The target was a nitrogen fixation protein from Cytophagales.

Target sequence: MEKQKYVCPSATNSEGASLFGIVGNDGIVKFLPHLVPLDAELIRAGNNRGNPEARFRYTNTCAENGCRQWTGEKCGVVDKVLNFESQVQEAKAQNCPIMNDCRWYAQDGKRACKVCPLVIADMI

Starting binder: DELAELVREVIKKSPDPKTARMVEDILLVLLEEDPDLVEAFKELLQKKKSGSPMAIAQDFIRIYNENQ

Predicted starting complex, target first:
Amino acid sequence: MEKQKYVCPSATNSEGASLFGIVGNDGIVKFLPHLVPLDAELIRAGNNRGNPEARFRYTNTCAENGCRQWTGEKCGVVDKVLNFESQVQEAKAQNCPIMNDCRWYAQDGKRACKVCPLVIADMI
Amino acid sequence: DELAELVREVIKKSPDPKTARMVEDILLVLLEEDPDLVEAFKELLQKKKSGSPMAIAQDFIRIYNENQ
């Protein structure tokens, strides 16, 4: 049921995740038009090069209380970015393959999407 | 073009042309960021006789990762 489970748009390179973006040469995430599930080989390859979350964007089930970014009632990442980025460049609009199930979109709507491609998960 | 035909040839199990197009669109995003990968992707497809769209996309990502 969609109300019970949301996905994180900045998950880790781990079992159950899907890749849906690459970090471009400008440091901004480009979304793929489709999810690419991770298998053991891709997980291992990402770890082999190191820093996979700085080079790719992943999605997986939002862990809520199991995530260090969970404030007790919501994911705190978008608030951190919006408060920190008082001079923020907004990312160009992109079609997001997970928008309807996205934790960040559910909490903050399009405001989250404007900064999502600028978030590099290994720096949170 | 040539890469698109190679993708479709490998994805013989999918009768839906939109599935092959989705894989092609992933390929285009990767090539936009690293155009030098075109020959590596061709080599992959030429060696591969058949495969699911998902497996092909995973292989594209693996090659992209290895060449960063």

All structures, and the interface scoring behind each outcome, were computational predictions rather than measurements.

The first mutant, D25E/E32L/E33R, scored far below the starting design and could not be placed reliably on the target. Binder E33 had lain against target I22 and G24, hydrogen-bonded to N25 and formed a salt bridge with K30. Arginine facing that lysine was a likely culprit, though the other mutations may have contributed.

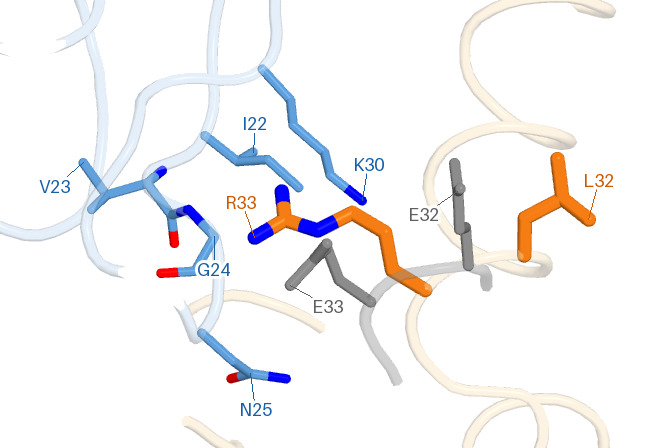
E33R and E32L overlaid on the earlier pose near target I22, N25 and K30, with old side chains gray, new ones orange and target residues blue. These views use one predicted model apiece and draw its polar contacts as dashes; the text goes by what most predictions agree on, which may be fewer bonds.

I26T/E66R/Q68E scored below the incumbent, still the starting design. On binder helix 2, I26 had covered target L32 and H34, whereas the smaller, more polar threonine only grazed L32. Both mutated positions in the binder's tail also gave up backbone hydrogen bonds to target R49.

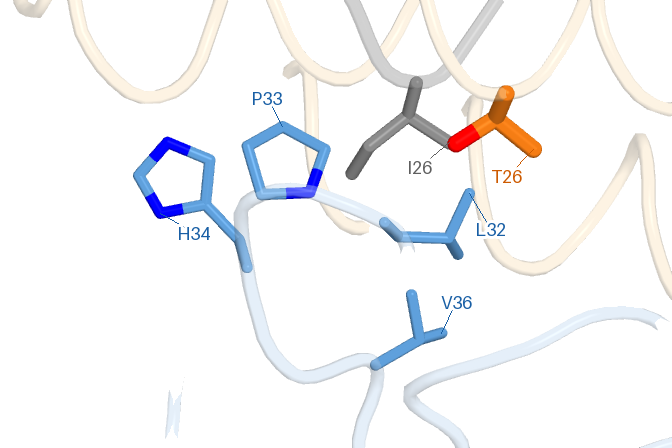
I26T beside target L32, P33, H34 and V36.

L30F/Q58M also came in below the incumbent. Phenylalanine met target I22 as leucine had, finding no new partner. On binder helix 4, methionine kept the contact with target L42 but could not replace glutamine's hydrogen bond to the P37 backbone, which may explain the drop.

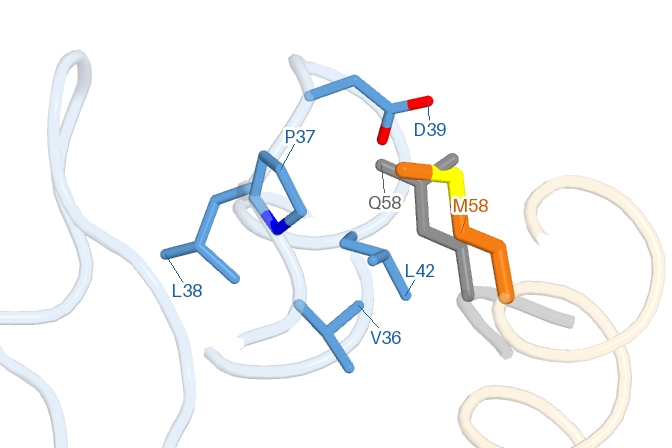
Q58M near target P37, D39 and L42.

With M22Y/Q58N, the design scored below the incumbent. The tyrosine stayed on target H34 and added a hydrogen bond to the L35 backbone. Asparagine, one methylene shorter than glutamine, bonded to target D39 instead of the P37 backbone, again suggesting that the backbone bond mattered.

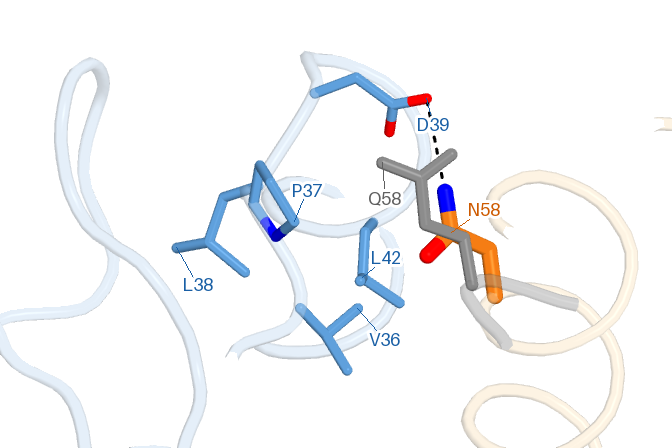
Q58N alongside target P37, D39 and L42.

E32Q/I61Y scored below the incumbent. Binder I61 had touched target L19 and L42; tyrosine also reached L38, G46 and F56 and hydrogen-bonded to target Y58. Meanwhile binder E33 lost its polar links to target N25 and K30, so accommodating the ring may have displaced helix 2.

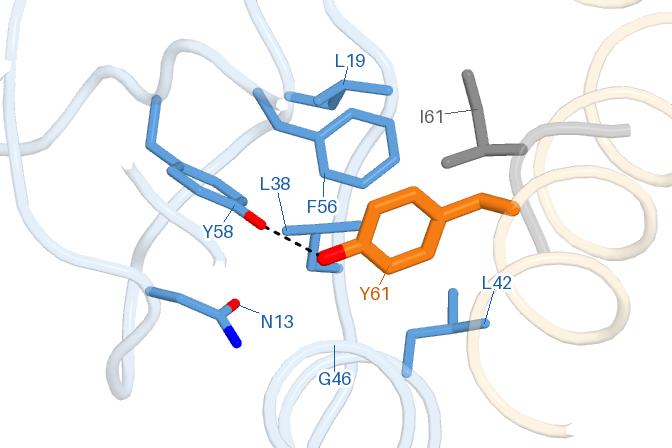
I61Y among target L19, L38, L42, F56 and Y58.

The triple mutant V29M/E32Q/N65E fell below the incumbent. Methionine extended from target L32 to I22, K30 and F31, and the new glutamate traded asparagine's hydrogen bonds for salt bridges with target R49 and R55. Those gains were perhaps offset as binder I26 left target L32 and binder E33 lost contacts with target I22 and N25.

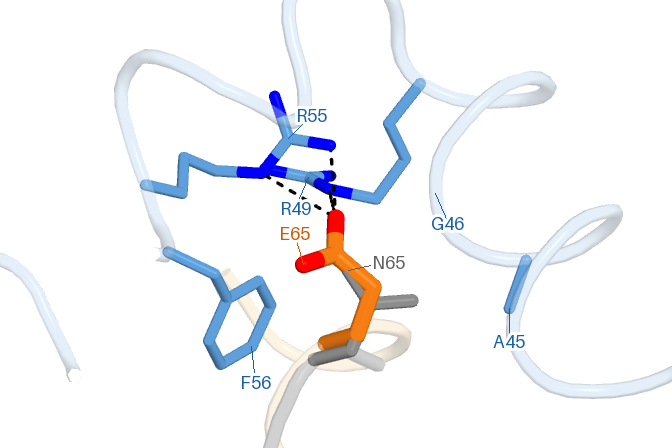
N65E with target A45, R49, R55 and F56.

I26W/N65F likewise scored below the incumbent. Tryptophan added target P33 to its position's contacts, while phenylalanine replaced hydrogen bonding with packing across target L19, L42, A45, G46 and F56. Binder L30 came off target I22, but the contacts offered no clear explanation.

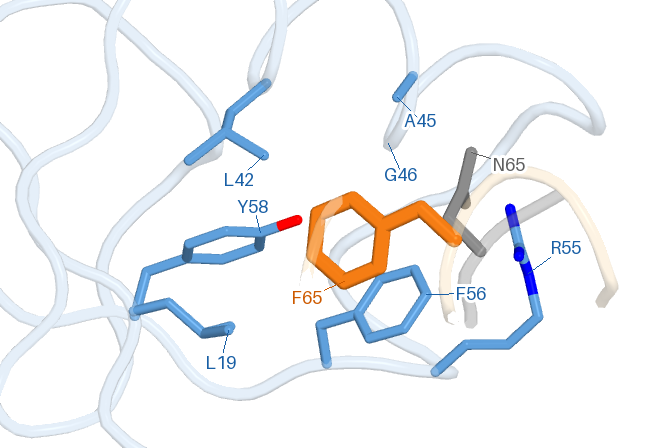
N65F amid target L19, L42, A45 and F56.

L30M/E33K/Q68H landed far below the incumbent, with no dependable docking. As in the first mutant, a positive side chain replaced the binder glutamate paired with target K30, plausibly turning attraction into repulsion.

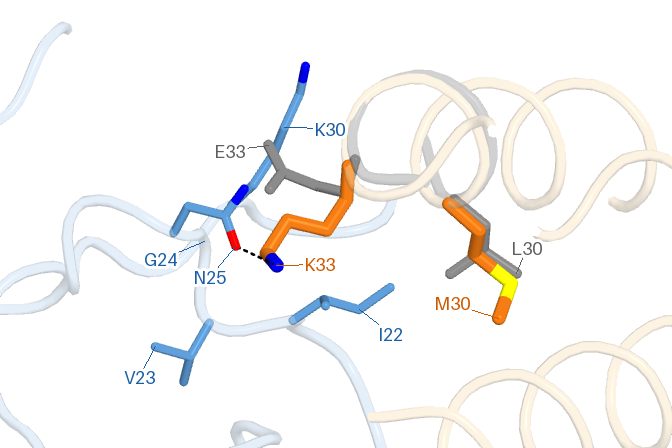
E33K and L30M near target I22, N25 and K30.

M22P/E33R scored far below the incumbent too, and its placement was uncertain. Proline could have distorted helix 2 where methionine had rested on target H34. Still, all three mutants reversing the charge at binder position 33 had now fared alike, pointing to a shared cause.

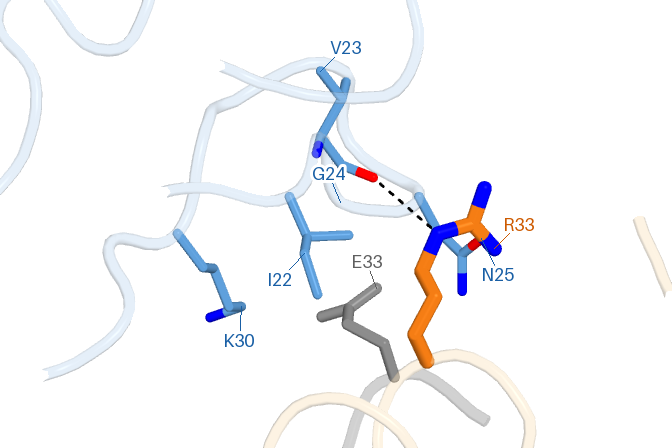
E33R beside target G24, N25 and K30.

Q58R/Y64F scored above the incumbent and replaced it. Arginine preserved the hydrogen bond to the target P37 backbone and the contact with L42, while adding a salt bridge to D39. Phenylalanine kept tyrosine's packing against target I22 and F56, so the hydroxyl seemed dispensable. The salt bridge was an attractive explanation, although neither mutation was tested alone.

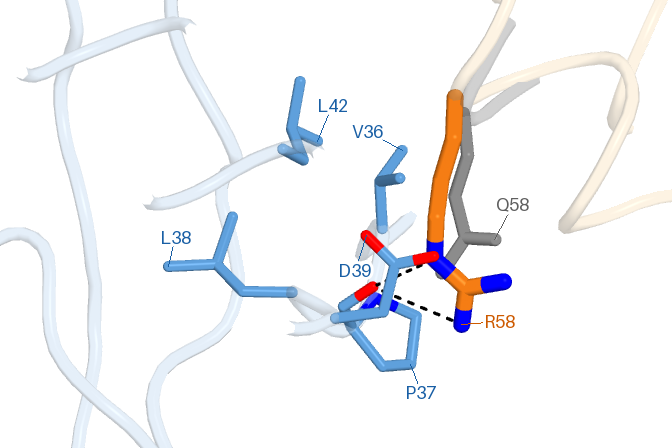
Q58R with target P37, D39 and L42.

E33D/F64W scored below the new incumbent. Aspartate retained the salt bridge to target K30, and tryptophan added target R55 to its partners, but binder I26 and A57 slipped off target L32 and V36, respectively. Either the shorter acid or the larger ring could have shifted the fit.

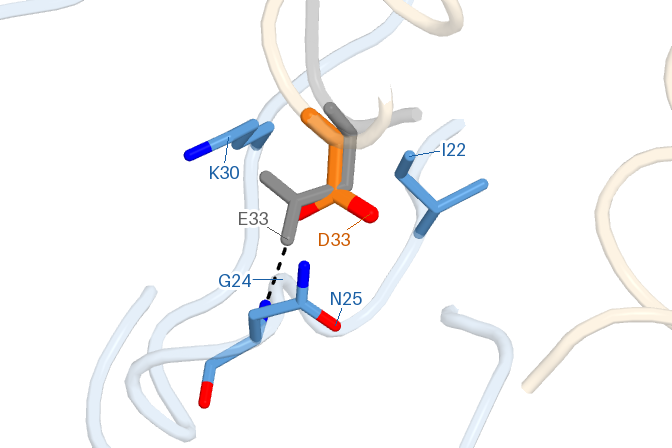
E33D next to target I22, G24, N25 and K30.

I26E/E66Q/Q68H dropped far below the incumbent and yielded no trustworthy complex. Binder I26 had sat against target L32 and H34, where burying a carboxylate would probably be costly. That agreed with the earlier threonine result, though both mutants also altered the tail.

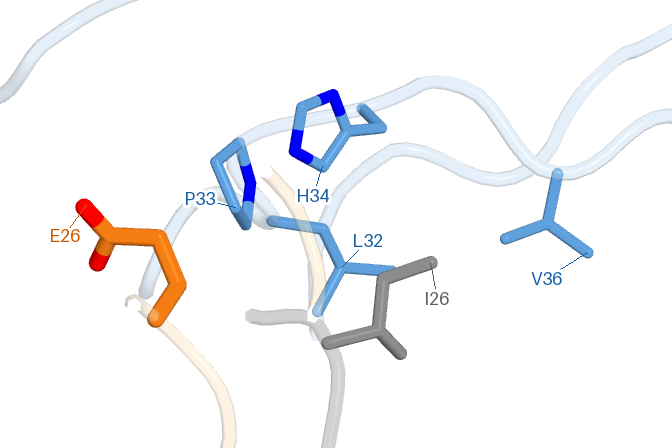
I26E overlaid on the earlier pose, near target L32, H34 and V36.

R58Q/Q68R scored below the incumbent. The restored glutamine held the target P37 backbone but lacked the D39 salt bridge, while the terminal arginine gained hydrogen bonds to target N25 and the V23 backbone. This supported a role for binder R58 without isolating it.

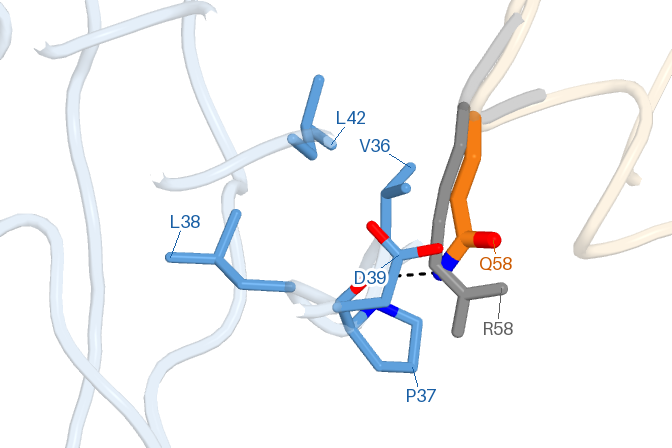
R58Q by target V36, P37, D39 and L42.

For D25E/A57W, the score was far below the incumbent's. Binder D25 had touched target P33 and hydrogen-bonded to H34; glutamate merely brushed them. Tryptophan reached beyond alanine's partner, target V36, to L19 and L42, yet binder I26, V29 and E33 each lost a contact. Its bulk may have levered helix 2 away.

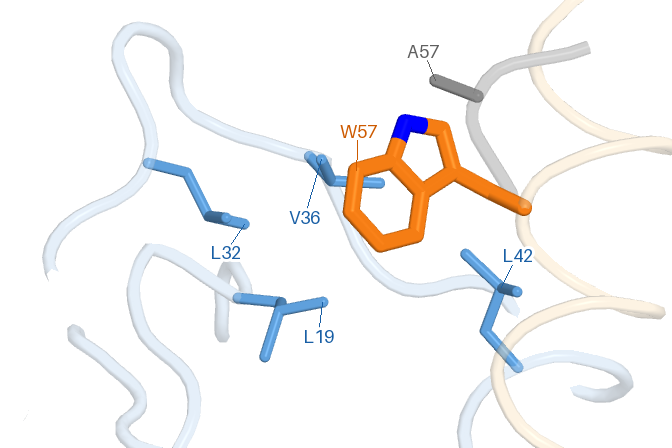
A57W among target L19, L32, V36 and L42.

M54I/N65I scored above the incumbent, and both mutations were carried forward. Binder position 54 lost its contact with target P37. At binder position 65, isoleucine gave up hydrogen bonds to target A45, R49 and R55 and nestled against A45 and F56. A moderately sized hydrophobe may suit that nonpolar patch, though helix 2 also shed contacts with target I22 and L32, leaving the gain only partly explained.

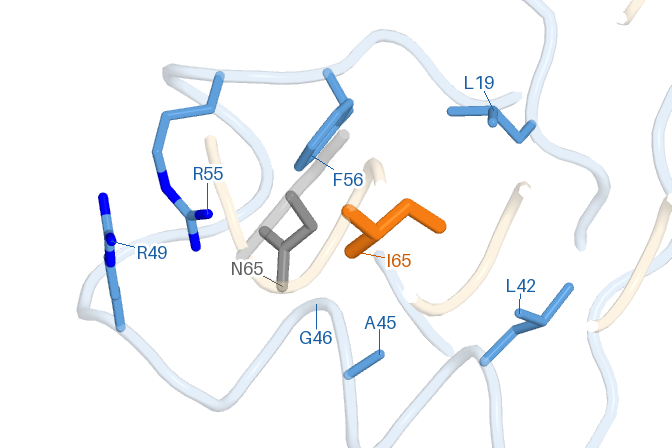
N65I near target A45, R49, R55 and F56.

D16N/V29F/I61A rose above that incumbent and took its place. Binder V29 had by then touched only target P33; phenylalanine spread over I22, K30, F31, L32 and P33. Alanine largely withdrew from target V36 and L42, and binder E33 regained its salt bridge with target K30. Binder loop position 16 made no persistent contact before or after. More bulk on helix 2 and less on helix 4 may have seated the pair better together.

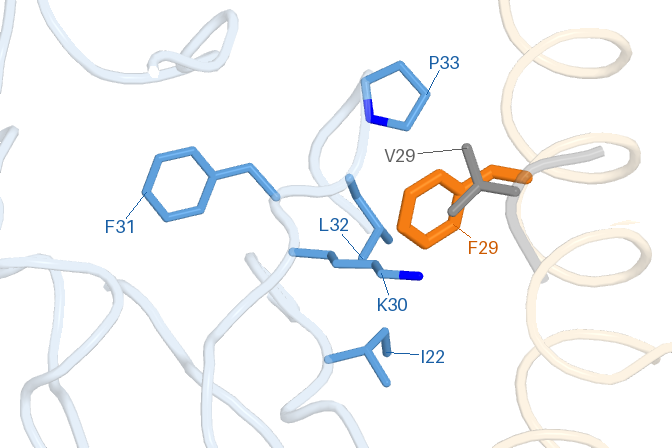
V29F against target I22, K30, F31, L32 and P33.

M22Y/R58Y scored far below the incumbent. Binder Y22 again hydrogen-bonded to the target L35 backbone. Binder Y58 lay on target V36 and P37 but lost both arginine's backbone hydrogen bond and its D39 salt bridge. Binder R62 picked up target D39, apparently without compensating. The lost polar contacts were the likelier cause, although both mutants carrying M22Y had scored lower.

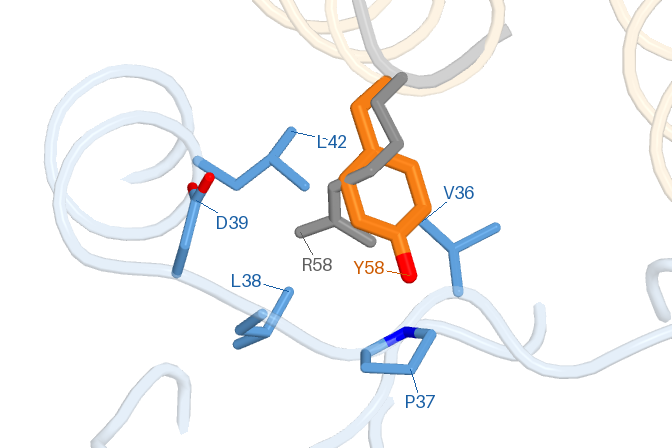
R58Y beside target V36, P37 and D39.

The best design overall was D16N/V29F/M54I/Q58R/I61A/Y64F/N65I, which scored far above the start and had a confidently predicted interface.

Final sequence: DELAELVREVIKKSPNPKTARMVEDILLFLLEEDPDLVEAFKELLQKKKSGSPIAIARDFARIFIENQ

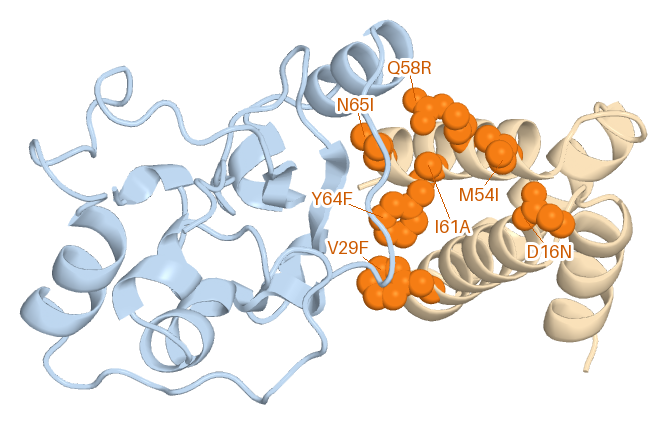
The final complex, with the target pale blue, the binder pale orange and side chains differing from the start shown as orange spheres.

The predictions favored a binder presenting two helices, with hydrophobic packing flanked by complementary charges. On helix 2, that meant glutamate at 33 for target K30, phenylalanine at 29 across target I22 and K30 through P33, and binder M22, D25 and I26 gathered around target H34. On helix 4, it meant arginine at 58 for the target's P37 backbone and D39, arginine at 62 for target E41, phenylalanine at 64 on target I22, and isoleucine at 65 on target A45 and F56, with small residues at binder 57 and 61.

They disfavored a positive charge at binder 33, polar or acidic residues at 26, large aromatics at 57, 61 or 65, and side chains at 58 that abandoned the backbone hydrogen bond. Because mutations always came in groups, these preferences remained inferences, but extra contacts on one helix often accompanied a lower score when the other helix lost its own.